Designing a minibinder for an ABM domain-containing protein

The target is an ABM domain-containing protein from Verrucomicrobiales, and the sequence used here may be just one domain of it.

Target sequence: MADHSSVVSIHPYFKIHEGKLDEVKALLPEFVAKVEDEEAALYYNFTLNGDELFCREGYVGAAGALAHVENVGPELDLLFSLVEMTRMEIHGPAEELEKLREPFAALNPTWWNYQCGLTGQGE

Starting binder, 76 residues: SLLKRVLKEMISPEMSFRERIFAAYLIQLLEEEEEEEEEEEDEEEAEELLDYFERKYGESHSAFLQRLRARLAAAQ

Co-folded model of the target and the binder:
């Protein structure tokens, strides 16, 4: 019940500043190390396409997403000196997203209300 | 709870992104707490919760937590 209706995923799209690819790649493991402590992080994976960086990340509810941004605040500050965020999407149950509208407003995300989806595979 | 109400009243558009995230995070922690606090116990529990937050987050959010403590004191 809670697992299916409470997942919040963040979809940040970044363009890496010219000449900064190696610095970005060196920073990514520091994010991952921080996330290993987050009980509410469900998946967290950086992907690259040339100079475009993306993170596939999902959390248990709005609380998990907020805990994540609080946890990696310093690393985010460093990352934003190396990249520009070109798009931000936040997906999740409408009730959970309402808890995020105010704190995330400055990032100007688009909001995607959960409708339905595959739950964990059975046996 | 008293601390959650004080936190909500404190939030404003003038706060930084990091402060707005932290405030929202604390509010969610307080809402996830299973125990429903009695009204007469709110002041003591608010003090205990704030002491805990200051111990845990005091290095990263000292100025915000000082303002929160001042507002809590004014609300009592």

The site lies on helices of the target, spanning A63 to D77 and K99 to L107. It mixes nonpolar residues such as L66, V69, P103 and F104 with charged ones such as E70, D77, K99 and E102. The binder faces it mainly with helix 2, joined by H61 of helix 3. All structures and outcomes here are predictions, with no measured affinities behind them. Every swap is made in the binder, and each round is compared with the best design so far.

Round 1. Problem: What does I11Y+R18N do, changing a loop and helix 2? Solution: The pair is predicted to be very harmful. Binder R18 lies against target G73 and forms a salt bridge with D77, while binder I11 only grazes target E102. The variant cannot be placed reliably, so its contacts are unknown and neither swap can be singled out.

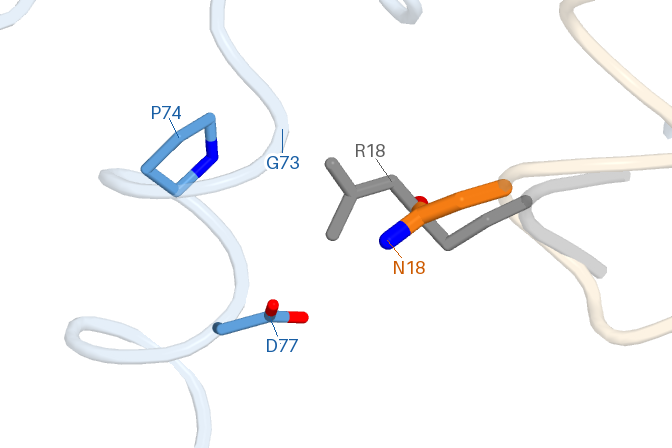
R18N near target G73, P74 and D77, with the old side chain gray, the new one orange and target residues blue. Dashes in these pictures mark polar contacts in a single prediction; the text goes by what most predictions agree on, which may be fewer bonds.

Round 2. Problem: What about R18G alone? Solution: It too is predicted to be very harmful, leaving the binding position uncertain. Glycine has no side chain to reach target D77 or cover G73, and it tends to destabilize helices. Either effect could contribute.

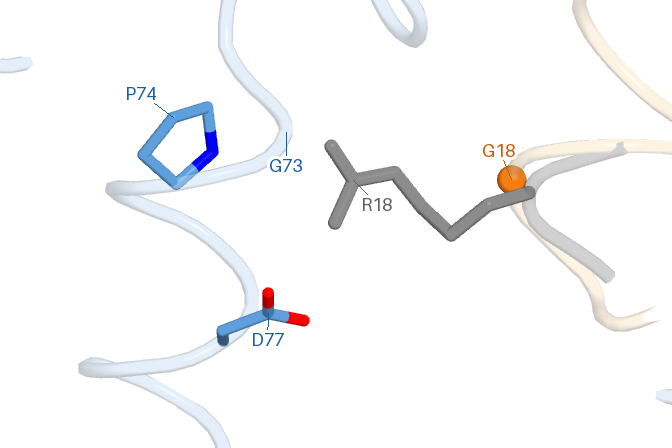
R18G beside target G73, P74 and D77.

Round 3. Problem: How does A24L, in helix 2, fare? Solution: The prediction is that it is very harmful. The binder's alanine sits against target L66 and P103, and with leucine no dependable complex emerges. Although leucine suits nonpolar neighbors, there is probably too little room for it.

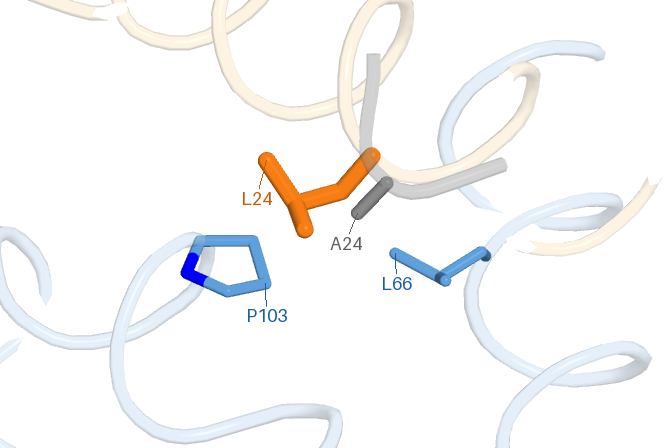
A24L with target L66 and P103.

Round 4. Problem: What follows from R18K+Y57F, in helices 2 and 3? Solution: This combination is predicted to be harmful. Lysine keeps the charge that pairs with target D77, and phenylalanine removes a hydroxyl from a residue that only brushes target E70. Both swaps look mild, yet the binder's placement becomes uncertain, and the contacts do not say why.

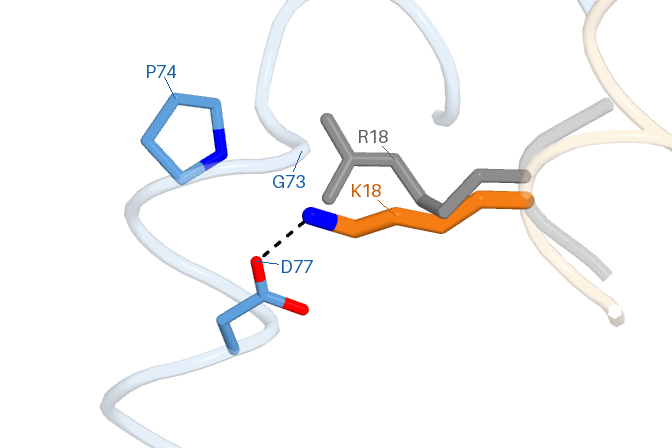
R18K near target G73, P74 and D77.

Round 5. Problem: What is the effect of I21E+F22V, neighbors in helix 2? Solution: Together they are predicted to be very harmful. Binder I21 nestles among target L66, V69, E70, P103 and F104, and F22 leans on E70. No reliable arrangement is found afterward. A negative charge in that largely nonpolar patch, beside E70, is a plausible cause, though valine may contribute.

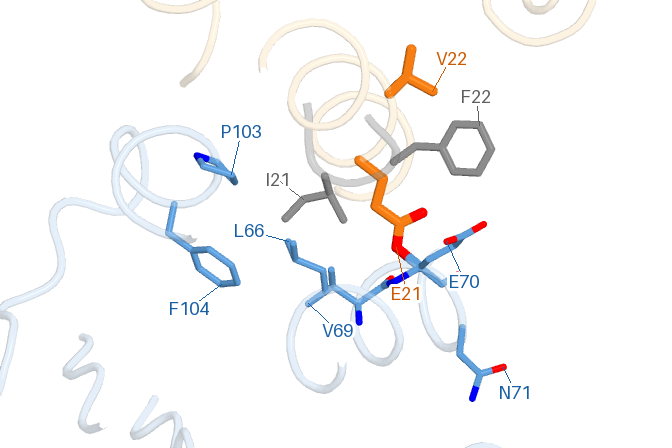
I21E+F22V among target L66, V69, E70, N71, P103 and F104.

Round 6. Problem: How does R18N+Y57W compare? Solution: It is predicted to be harmful, and the complex is again unresolved. Asparagine may be too short to replace arginine's link to target D77, but the bulky tryptophan near target E70 could also matter.

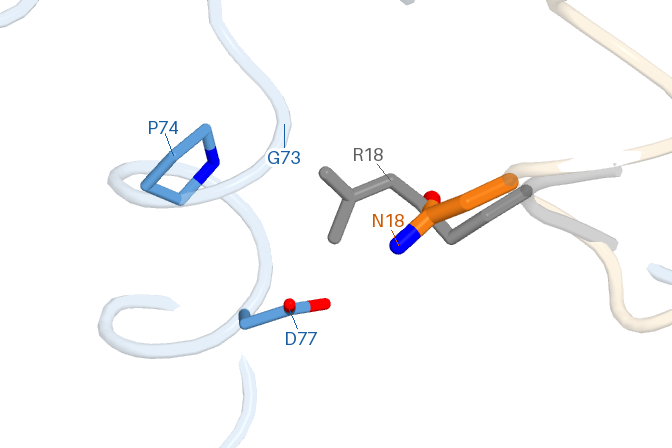
R18N alongside target G73, P74 and D77.

Round 7. Problem: What happens with I21S+F22L? Solution: These swaps are predicted to be very harmful, with no trustworthy placement of the binder. Small, polar serine would leave the patch around target V69 and F104 poorly filled, although the leucine beside E70 is not tested separately. The starting binder remains the best design so far.

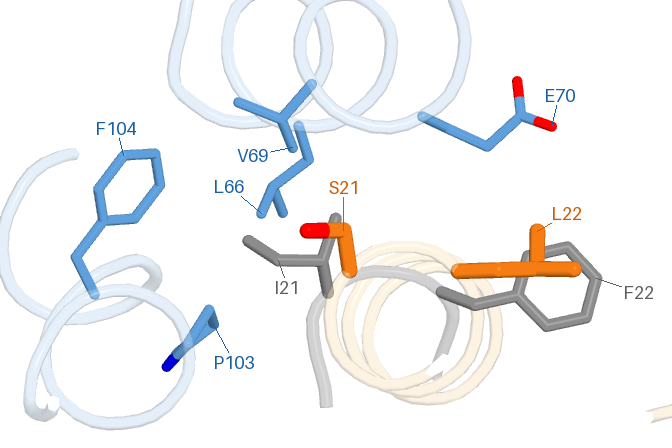
I21S+F22L with target L66, V69, E70, P103 and F104.

Round 8. Problem: What does Q28E+S60R do, in helices 2 and 3? Solution: The pair is predicted to be helpful. Binder E28 keeps glutamine's contacts with target A63 and K99 and adds a salt bridge to K99. Where S60 hardly reaches target E70, R60 forms a salt bridge with it, hydrogen bonds to the backbone of E70 and N71, and rests on P74. These gains apparently outweigh its closeness to the target's positive K34. Both swaps are carried forward, their separate shares unknown.

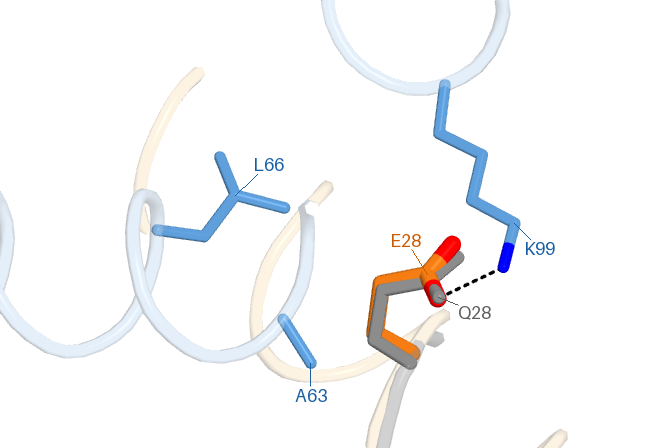
Q28E facing target A63, L66 and K99.

Round 9. Problem: How does the design respond to R18K+R60Q? Solution: The change is predicted to be harmful. Binder K18 keeps the salt bridge to target D77 but leaves G73. Q60 still touches target P74 but gives up the bonds to E70 and N71. A new contact between binder R20 and target E102 does not appear to compensate.

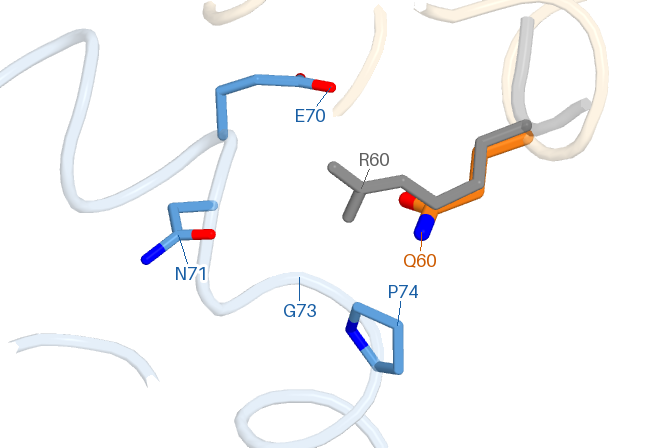
R60Q near target E70, N71, G73 and P74.

Round 10. Problem: What about R18Q alone? Solution: This swap is predicted to be helpful and is carried forward. Glutamine trades the salt bridge for hydrogen bonds to target D77 and the backbone of G73. Binder R60 also no longer sits close to target K34. The result suggests that well-placed polar bonds matter more than positive charge at position 18.

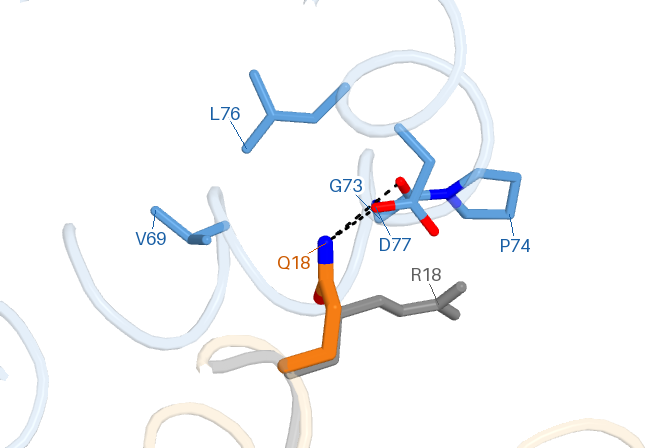
R18Q with target V69, G73, P74, L76 and D77.

Round 11. Problem: What comes of Q18L+R60K? Solution: The combination is predicted to be very harmful, and the binder's position becomes doubtful. Leucine's side chain cannot hydrogen bond to target G73 or D77, and lysine may imperfectly replace arginine at E70. Their effects cannot be separated.

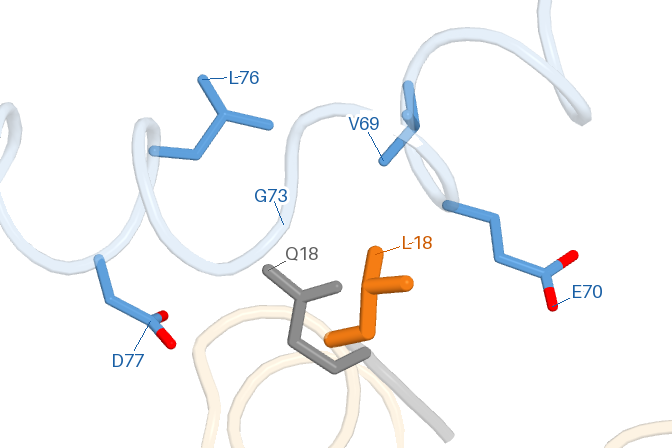
Q18L among target V69, E70, G73, L76 and D77.

Round 12. Problem: How does F22S fare on its own? Solution: It is predicted to be harmful. Serine hydrogen bonds to target E70 in place of the ring's contact, and binder F53 and Y57 now touch E70, with Y57 also meeting N71. However, binder Q18 loses its hydrogen bonds and E28 leaves target A63. The ring may help hold helix 2 in position.

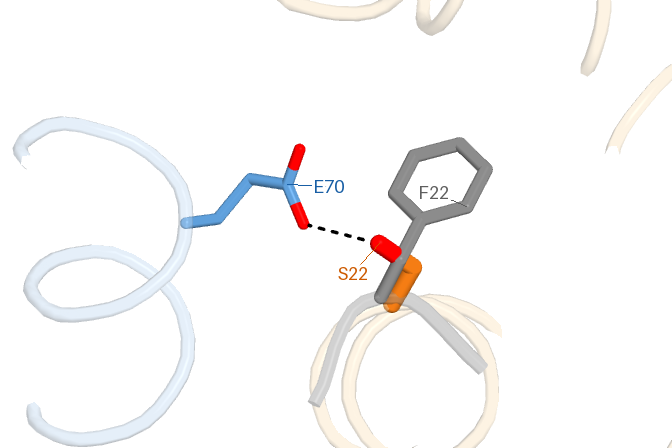
F22S beside target E70.

Round 13. Problem: What is the effect of R20H+A24S, both in helix 2? Solution: The pair is predicted to be harmless, ranking about level, and is not kept. Binder H20 rests against target E102 and P103 in place of arginine's salt bridge to E102, while binder I11 loses touch with E102. S24 preserves alanine's contacts with target L66 and P103, consistent with a space suited to small residues.

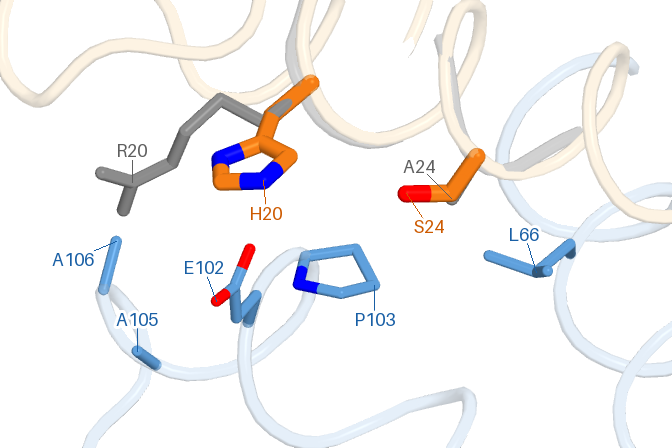
R20H+A24S with target L66, E102, P103, A105 and A106.

Round 14. Problem: And A24S+E28N? Solution: This pairing is predicted to be harmful. Binder S24 again keeps its contacts, but the shorter, neutral N28 touches only target A63 and loses K99. Binder R60 also shifts toward target G73, giving up its bonds to E70. The lost salt bridges are the likelier explanation, though serine is never tested alone.

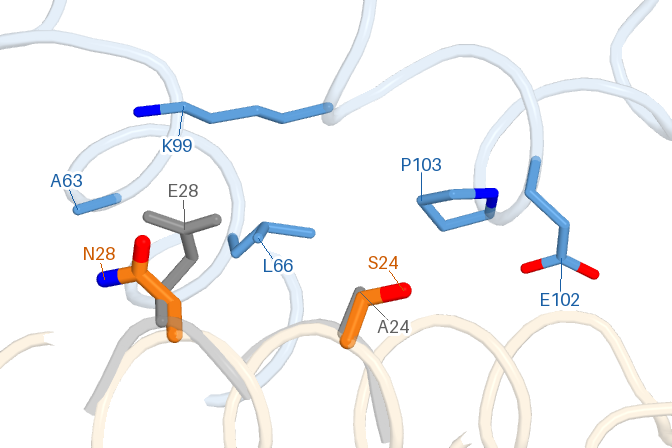
A24S+E28N near target A63, L66, K99, E102 and P103.

Round 15. Problem: What does E28I+R60F do? Solution: The swaps are predicted to be harmful. Binder I28 touches target A62, A63 and K99 but cannot form a salt bridge, and F60 finds no lasting partner. Binder Q18's hydrogen bonds disappear too. Added nonpolar contacts, including binder Y25 against target A63, seem a poor exchange for these polar links.

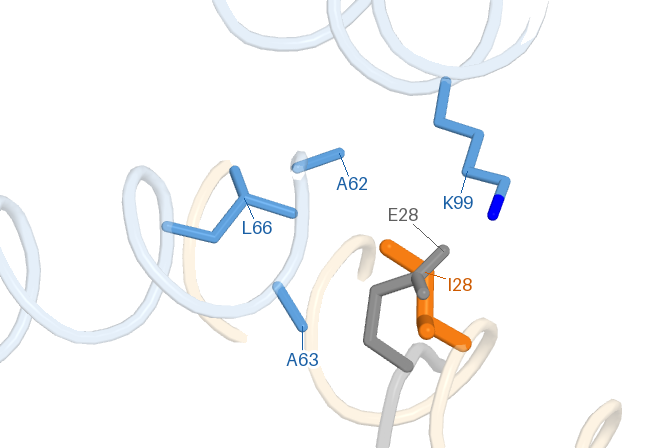
E28I facing target A62, A63, L66 and K99.

Round 16. Problem: How does I11M+R60K compare? Solution: Here the change is predicted to be harmful. Binder K60 keeps the salt bridge to target E70 and bonds to the backbone of E70 and N71, but leaves P74 and approaches the like-charged K34. M11 only skims target E102. Binder F17 also loses target F104, and Q18 loses its hydrogen bonds, so keeping the charge at position 60 seems insufficient in this pairing.

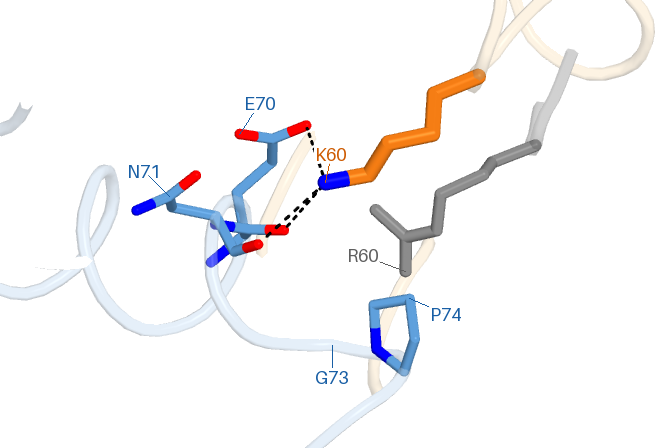
R60K with target E70, N71, G73 and P74.

Round 17. Problem: What happens with I11V+I21L? Solution: The pair is predicted to be very harmful. Binder L21 keeps target P103 and F104 but loses L66, V69 and E70. Neighboring F17 slips from target V69 and F104 toward A106, Q18 loses its bond to G73, and V11 scarcely reaches E102. Isoleucine's branching probably fits this patch better than leucine's, though the loop swap may share the cost.

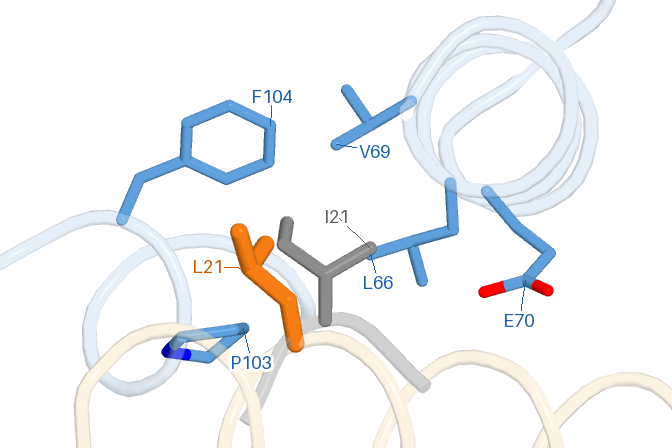
I21L among target L66, V69, E70, P103 and F104.

Round 18. Problem: What follows from Y57Q+R60M, both in helix 3? Solution: This change is predicted to be harmful. Binder Q57 gains a hydrogen bond to target E70, while M60 retains only the contact with P74. The new bond apparently cannot replace arginine's salt bridge and backbone bond to E70.

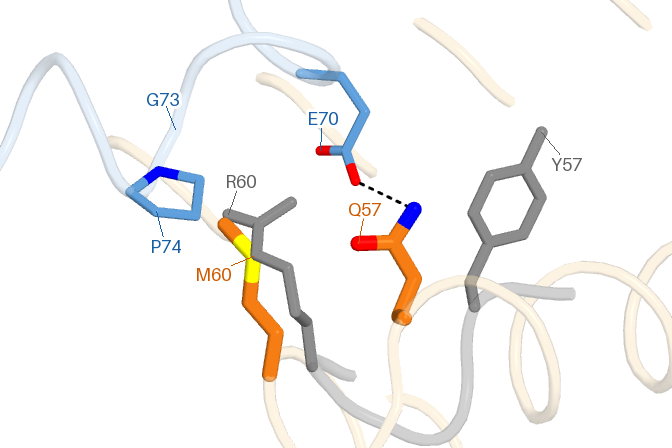
Y57Q+R60M near target E70, G73 and P74.

Round 19. Problem: What does S16D+R20N do, in a loop and the adjoining helix 2? Solution: The pair is predicted to be very helpful and is carried forward. Neither serine nor aspartate at binder position 16 holds a steady contact with the target. N20 gives up the salt bridge to target E102 and just brushes P103. The contacts do not explain the gain. Aspartate might stabilize the start of helix 2, but neither swap is tested alone.

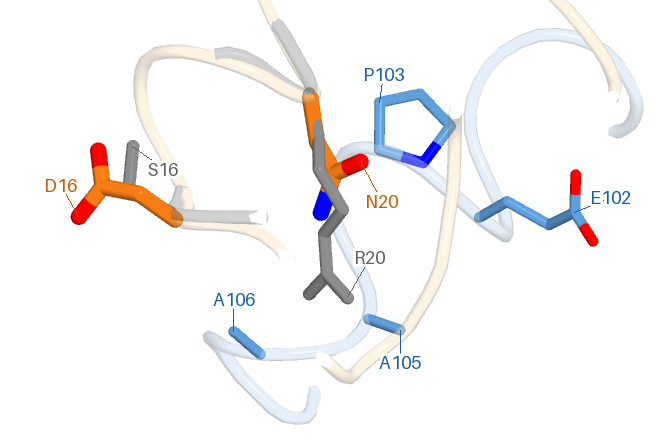
S16D+R20N near target E102, P103, A105 and A106.

The best design overall carries S16D+Q18 in place of R18, together with R20N+Q28E+S60R. It is predicted to be far better than the starting binder, and its interface is modelled with confidence.

Final sequence: SLLKRVLKEMISPEMDFQENIFAAYLIELLEEEEEEEEEEEDEEEAEELLDYFERKYGERHSAFLQRLRARLAAAQ

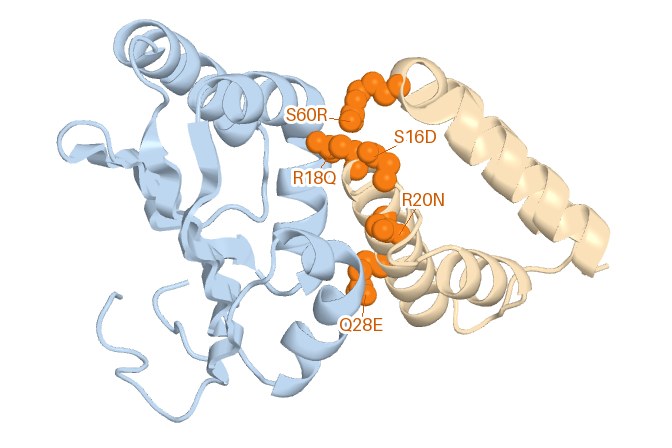
The whole final complex, with the target pale blue, the binder pale orange and side chains that differ from the start as orange spheres.

The predictions favor a closely fitted nonpolar center on helix 2. Binder I21 fills the patch around target L66, V69, P103 and F104, flanked by F17 against V69, F104 and L107 and Y25 against L66, A67 and E70. F17 and Y25 are never varied, so only their contacts support them. Position 22 favors its aromatic ring over serine, and position 24 a small residue, alanine or possibly serine.

Around that center, the predictions favor polar side chains with sufficient reach: glutamine at 18 for target G73 and D77, glutamate at 28 for K99, and arginine at 60 for E70 and P74, with binder H61 also bonding to E70. Aspartate at 16 and asparagine at 20 are favored as a pair, and the salt bridge to target E102 appears dispensable. The predictions argue against bulk at 24, glycine at 18 and, on the evidence of paired swaps, replacing I21 or trading away the polar links at 18, 28 and 60.